# Shaping a minibinder for Cgi121

The starting design is a 71-residue minibinder with three helices and an N-terminal loop, and the modelling cannot place it on its target with any confidence. That target is Cgi121, a subunit of the archaeal KEOPS complex.

Target sequence: MVKIATIKGSTKAVSIGGFNGVTVNDVDELLRNLKDAIGPAGFQVFNAARIAGWRHLYMAAVNAVGAIEAGSAISRGLSIEVLLYVSCQDQISKALDLVGIGPDTKQLALIVVGDSLSEAAFRKAFDILGKADDSVLALDEKKFREITQVFGVLENELKAVGGERYSALTSLLVEKGALLPLRR

Starting binder: MVEKFEMSEEEFLLYFNSIAREAVDLFKETKKPTVKKVLDEQVPIYRKLFGDKYIDKAAEEFYEKLEKAKQ

Structure prediction before any mutation:
């Protein structure tokens, strides 16, 4: 299932999708094919095993669009800015290490951010990526452990956020992303 | 297959309040004057999403906590 939302007060819309059973033979070729299919909109792809859900991606897009529109972006473009907020990193190489795709990626998350998002363009991306599957975006125990390990999340940080464990992890990653400029 | 979705106002307020609390804690820890600058940049973004009334109230509470933390 692909989710679409608008960002209030902006001309941008956000599309988010999960894909299962993906085969990544050549990352550069995949990115070129996706760019051709999606067109001028900004997009990013992620290893879904490192993504805490659609809210994690959506809030990263909100912050990236806001930073671009305010002239305070960390990077030079919307696609990279989204990557930095999702990963909670201010360096592209570290961001890619945490959440980027590679030859071993079997579950992929796609985010598209643009002024006008057509279902036709997103269906072309489906043809490239295979079958949409919302379950790859959801947290489970395996993903929870992997994300906490990779992002270096401490138990006391989760306790400070409070609430249900999966919601707490998502909120914590949203916090860490939003406060990224303070940690530079 | 496409589904339209919407994040509720209550959900955005929870994220904003969590961000503001962590920013105050980070200021207490580091005393960096940039904490206010970053939040001044975040407030307009969330005001566009949520509207003035709720964000202005939460921002007032945050700035009061930040002033107390300077003491």
């Amino acid at each position: 299932m692909v989710k679409i939302a608008t960002i209030k007060g902006s001309t941008k819309a956000v599309s988010i999708g999960g894909f299962n059973g993906v085969t990544v033979n050549d990352v550069d070729e995949l990115l070129r094919n996706l760019k051709d299919a999606i067109g001028p909109a900004g997009f990013q792809v992620f290893n879904a095993a490192r993504i805490a859900g659609w809210r994690h991606l959506y809030m990263a897009a909100v912050n990236a669009v806001g930073a671009i529109e305010a002239g305070s972006a960390i990077s030079r473009g919307l696609s990279i800015e989204v990557l930095l907020y999702v990963s909670c990193q201010d360096q592209i190489s570290k961001a890619l290490d945490l959440v980027g795709i590679g030859p071993d990626t079997k579950q992929l998350a796609l985010i598209v951010v643009g002024d006008s998002l057509s279902e036709a363009a997103f269906r072309k991306a489906f043809d490239i990526l295979g079958k949409a599957d919302d379950s790859v975006l959801a947290l489970d125990e395996k993903k929870f452990r992997e994300i906490t390990q990779v992002f270096g999340v401490l138990e006391n940080e989760l306790k400070a956020v409070g609430g249900e464990r999966y919601s707490a992890l998502t909120s914590l990653l949203v916090e860490k992303g939003a406060l990224l400029p303070l940690r530079r | 297959m496409v589904e339209k979705f919407e994040m509720s106002e209550e959900e955005f307020l929870l994220y904003f309040n969590s961000i503001a609390r962590e920013a105050v804690d980070l200021f207490k820890e580091t005393k960096k004057p940039t904490v206010k600058k970053v939040l001044d940049e975040q407030v307009p973004i969330y005001r566009k999403l949520f509207g003035d009334k709720y964000i202005d109230k939460a921002a007032e509470e945050f700035y009061e906590k930040l002033e107390k933390a300077k003491q």

Every structure and binding change here is computed, and none is measured. Each mutant is built from the running best and compared with it, and all swaps are in the binder.

## 1. F12Y, E22Y and Y46M

Would F12Y, E22Y and Y46M disrupt predicted binding? Yes, this mutant does worse than the start. The swaps add a hydroxyl and remove a negative charge in helix 1, and replace a ring with a flexible chain in helix 2. Neither design settles on the target, so contacts cannot explain the drop. The start remains the running best.

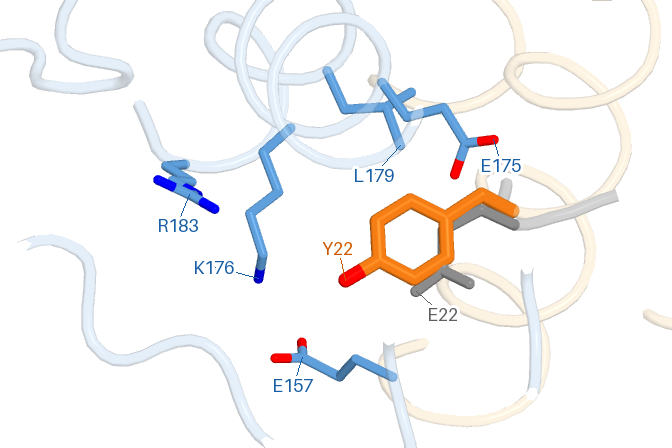
E22Y near target E175, K176 and L179, with the old side chain gray, the new one orange and target residues blue. Here and below, any dashes link polar atoms that lie close in one sampled model; the text counts only contacts that most of the models share.

## 2. E3D and E22K

True or false: the mutant with E3D and E22K is predicted to outperform the running best? True, and it takes up a defined position on the target.

In the binder's loop, D3 touches target M1, forms a salt bridge with target K3, and makes backbone hydrogen bonds to target V2 and I4. On helix 1, K22 lies against target E175 and L179. Lysine plausibly suits that spot because it brings a positive charge near the acid and a hydrocarbon stem to the leucine. Either swap could be responsible, and both are carried forward.

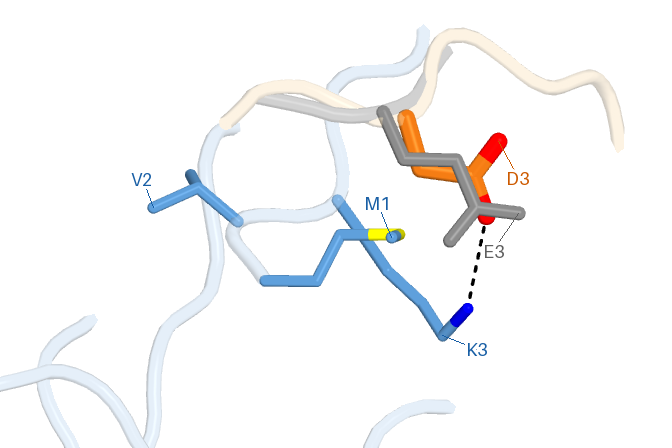
E3D beside target M1, V2 and K3.

## 3. V2F and K48T

What is the predicted binding outcome of V2F with K48T? No meaningful shift.

In the loop, binder V2 touches target I4 and E119, and the larger phenylalanine also reaches target V2, F122, R123 and F126. On helix 2, K48 gives up a salt bridge with target E69, leaving a threonine that only grazes target K8 and G9. Binder Y15 also loses touch with target R55. Gains and losses may cancel, or none may matter much. Neither swap is kept.

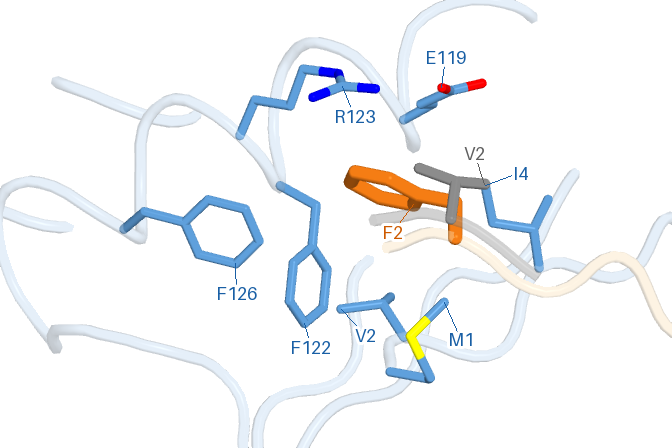
V2F among target residues including I4, E119, F122 and F126.

## 4. D3V and I45D

Does the mutant with D3V and I45D retain, exceed or fall short of the running best's predicted binding? It falls far short, and its placement becomes uncertain.

Valine at binder position 3 cannot form the salt bridge with target K3. On helix 2, I45 rests against target G66, and aspartate would put a charge where a hydrophobic side chain sits. Either could be costly, and both are discarded.

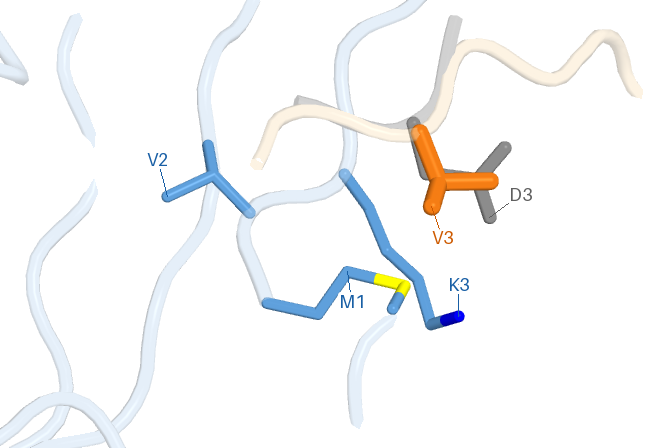
D3V next to target M1, V2 and K3.

## 5. M7K and R21F

Would M7K and R21F disrupt binding in the model? Yes, severely, and no reliable pose remains.

Binder M7 reaches from the loop to target W54, R55, Y58 and M59. Lysine would bring a positive charge to this largely hydrophobic patch, beside an arginine. R21 on helix 1 only brushes target A160, so M7K is the likelier culprit, though it is not tested alone. The running best stands.

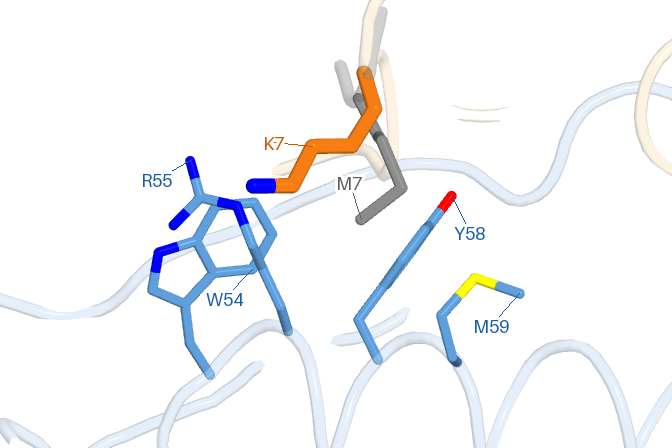
M7K with target W54, R55, Y58 and M59, the mutant laid onto the earlier design's pose.

## 6. T34K, E41Q and K48N

True or false: combining T34K, E41Q and K48N would beat the running best in predicted binding? True, by a wide margin.

All three sit on helix 2. Where T34 only skims target L182, the longer K34 lies against it and hydrogen-bonds to its backbone. Q41 sheds a charge and stays as marginal to target P181 as E41 is. N48 trades the salt bridge with target E69 for a fit against target G9.

Binder L26 and V38 now reach target L179, and binder Q42 replaces Y46 as the hydrogen-bond partner of target N63. Binder I19 leaves target L179, and binder I45 leaves target G66. This suggests that the binder reseats itself, with no single swap clearly responsible. All three are carried forward.

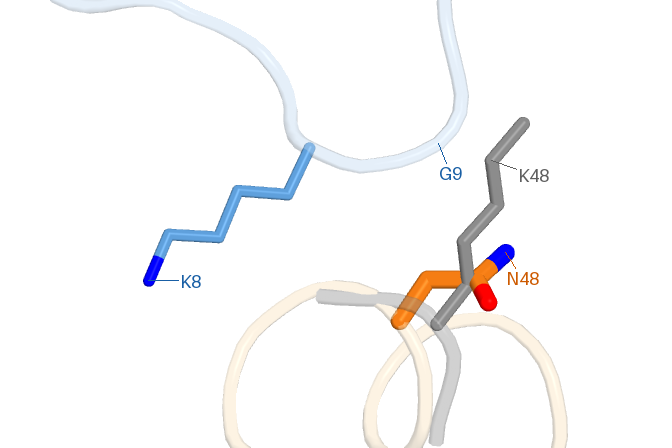
K48N near target K8 and G9, the old binder laid onto the new pose.

## 7. F5Y, Q42D and L49Y

How does predicted binding respond to F5Y, Q42D and L49Y? With a large reduction, and the model can no longer place the binder.

In the loop, binder F5 nestles among target K3, I4, A5, W54 and Y58, where an added hydroxyl may be hard to bury. On helix 2, Q42 bonds to target N63 and touches target A178, and a shorter, charged aspartate may do neither. Binder L49 meets target M59 and V62, where tyrosine may fit poorly. Any of these could contribute, and none is kept.

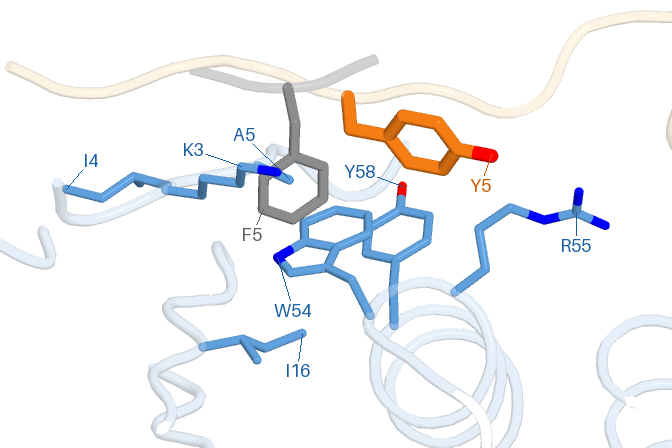
F5Y among target residues including I4, I16, W54 and Y58.

## 8. Y15R and L49F

With Y15R and L49F, does modelled binding match, exceed or fall short of the running best's? It falls far short.

On helix 1, binder Y15 spans target M59, S171 and V174. Arginine hydrogen-bonds to S171 and still touches V174, but it loses M59 and puts a positive charge close to target R55. Binder F49 meets target Y58 in place of leucine's partners, M59 and V62. Binder F12 gains target M59, but binder M7, Q42 and Y46 each lose a contact. Repulsion and disturbed packing probably outweigh the new bond, and the mutant is set aside.

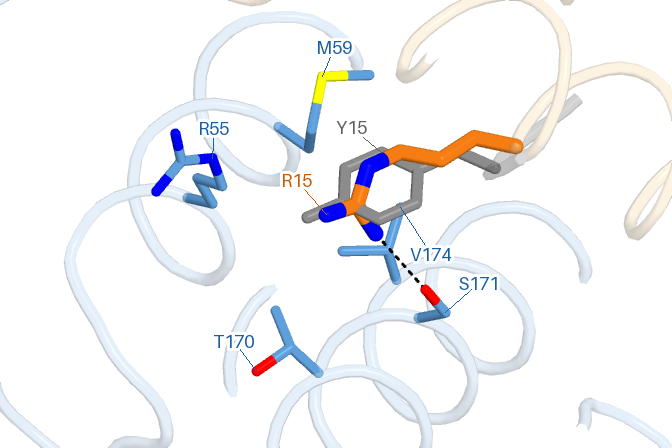
Y15R with target R55, M59, S171 and V174.

## 9. K22E and N48K

Would restoring two starting residues, through K22E and N48K, weaken predicted binding? Yes, greatly.

Binder E22 touches target E175 and L179 just as lysine does, but now acid faces acid. Binder K48 only skirts target K8, G9 and E69, without its earlier salt bridge. Despite some new contacts elsewhere, binder L26 and V38 leave target L179, and binder M7 leaves target W54. Repulsion at position 22 would fit the second mutant's result, though neither test isolates it. K22 and N48 stay.

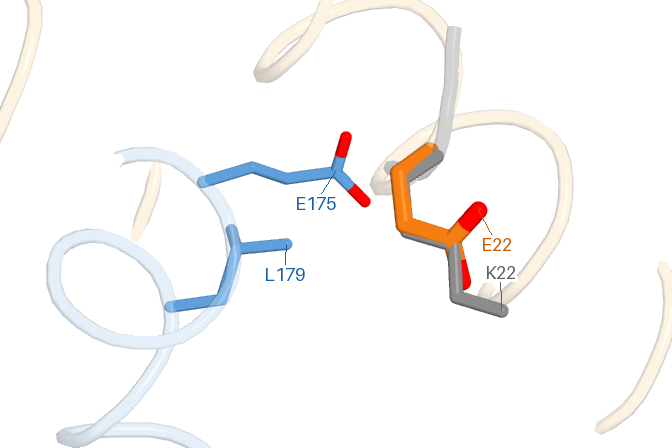
K22E facing target E175 and L179.

## 10. K34V and L49P

True or false: the mutant with K34V and L49P is expected to bind better than the running best? False, it does far worse and has no dependable pose.

Valine lacks the amine that binder K34 offers to the backbone of target L182. Proline replaces the leucine resting on target M59 and V62, and may also distort helix 2. Both swaps are dropped.

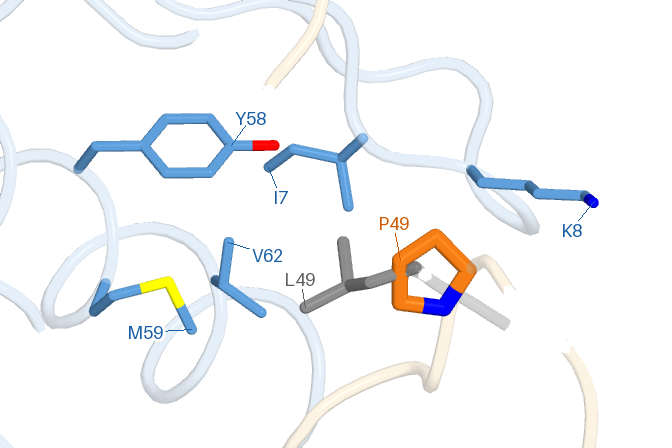
L49P near target Y58, M59 and V62.

## 11. F5L and S18T

What do F5L and S18T do to predicted binding? They improve it.

Binder L5 keeps the backbone hydrogen bond to target I4 and the contacts with target K3, I4 and W54, while exchanging target A5 and Y58 for I16. A ring is apparently unnecessary here. On helix 1, S18 hydrogen-bonds to target E175, whereas T18 bonds to target S171 and lies against both, perhaps helped by its extra methyl.

Binder L14 gains target S167 and binder Y15 gains target T170, although binder D3 loses its salt bridge with target K3. Both swaps join the running best.

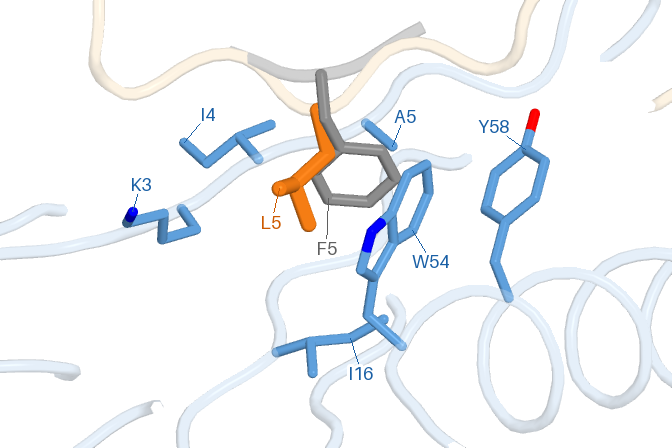
F5L among target residues including I4, I16, W54 and Y58.

## 12. Y15Q and Y54T

Does the mutant with Y15Q and Y54T retain, exceed or fall short of the running best's computed binding? It falls short by a long way.

Binder Y15 now covers target R55, M59, T170, S171 and V174. Glutamine hydrogen-bonds to R55 but otherwise touches only V174. Binder I45 and N48 gain contacts, while the loop loosens its hold on target M1, K3 and I4. Binder position 54, on helix 3, has no lasting target contact with either residue, though the swap might affect the fold. Neither is kept.

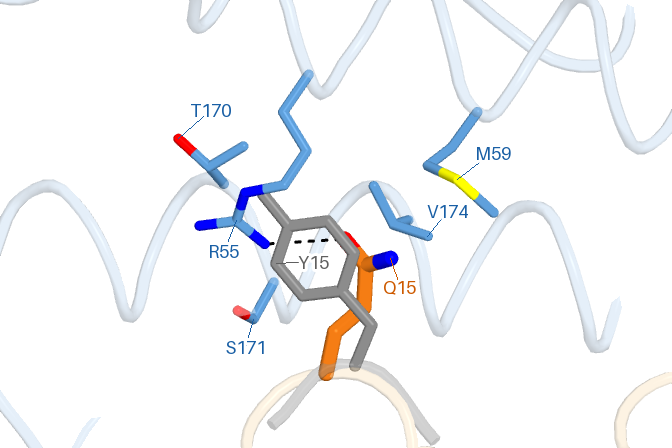
Y15Q with target R55, M59, T170, S171 and V174.

## 13. M7P and Y15Q

Would M7P together with Y15Q disrupt modelled binding? Yes, badly.

Proline at binder position 7 keeps none of methionine's hold on target W54, R55, Y58 and M59. Binder Q15 hydrogen-bonds to target R55 and the backbone of S171, but lacks tyrosine's contacts with M59 and T170. Binder L5 also slips off target I4 and I16, and new contacts along helix 2 do not appear to compensate. The running best is unchanged.

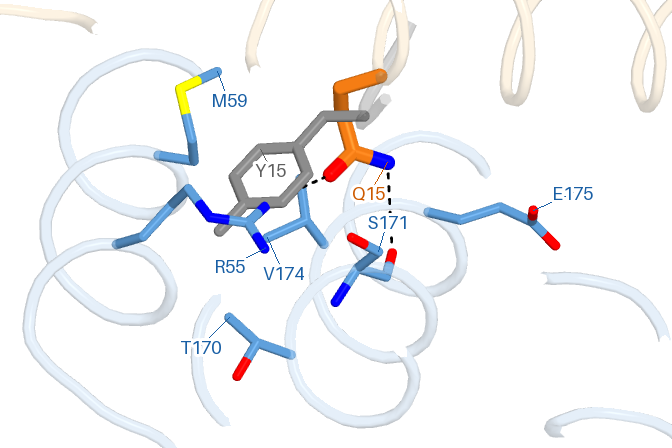
Y15Q near target residues including R55, S171, V174 and E175.

## 14. K22M and Y46H

True or false: K22M with Y46H would surpass the running best in predicted binding? False, the mutant is far worse, and its position on the target is unresolved.

Methionine keeps a long side chain at binder position 22 but removes the positive charge near target E175. On helix 2, histidine offers target M59 a smaller, more polar ring than binder Y46 does. Either loss could matter, and both swaps are rejected.

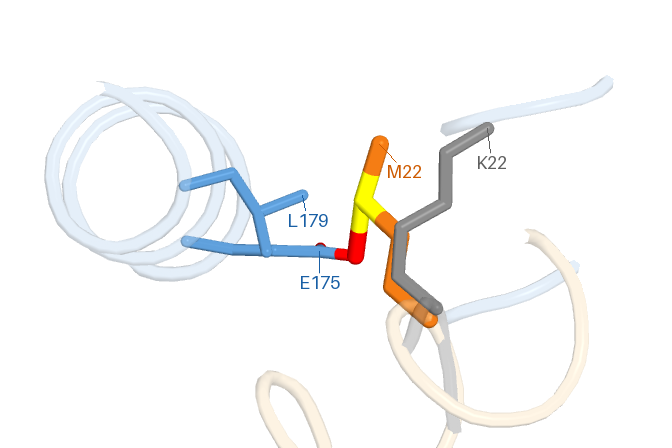
K22M beside target E175 and L179.

## 15. E6T and Y15Q

What is the computed effect of E6T with Y15Q on binding? A large reduction.

Binder position 6, in the loop, only grazes target W54 before and after. Binder Q15 again bonds to target R55 and S171 while giving up M59 and T170, and binder L5 loses its hold on target I4. Y15Q fares poorly with each partner swap, which suggests that new hydrogen bonds cannot replace the ring's broad packing. Neither swap is kept.

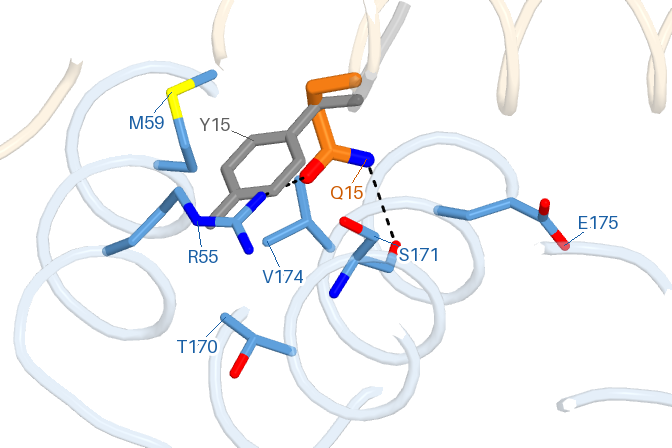
Y15Q alongside target residues including R55, M59, S171 and V174.

## The resulting design

The best design overall is the eleventh mutant, carrying E3D, F5L, S18T, E22K, T34K, E41Q and K48N. It has a confidently modelled interface and far better predicted binding than the start.

Final binder: MVDKLEMSEEEFLLYFNTIARKAVDLFKETKKPKVKKVLDQQVPIYRNLFGDKYIDKAAEEFYEKLEKAKQ

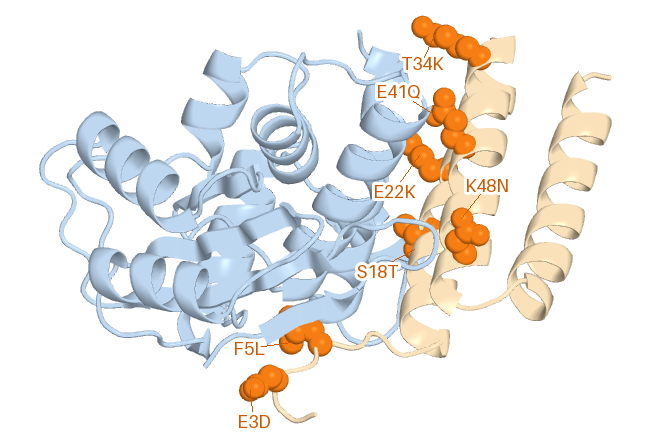
The final complex, with the target pale blue, the binder pale orange and side chains that differ from the start as orange spheres.

## What Cgi121 wants from a binder

Because the swaps come in groups, each preference is an inference. In the loop, the predictions favor backbone bonds from binder D3 and L5 to target I4, with hydrophobic side chains at positions 5 and 7 around target W54.

On helix 1, they favor a broad aromatic ring at binder position 15, between target M59 and V174. They also favor a small hydroxyl-bearing residue at 18 for target S171, and lysine at 22 near target E175. Binder E11 pairs with target R55, while binder L14 and I19 add packing.

On helix 2, they favor binder K34 and V38 at target L182, and binder Q42 as a hydrogen-bond partner for target N63. Binder Y46 and L49 cover target M59, and a short, neutral asparagine at 48 appears suitable.

The predictions argue against positive charge near target R55, an acid facing target E175, proline at binder positions 7 or 49, an aromatic ring at 49, and trading the ring at 15 for polar contacts.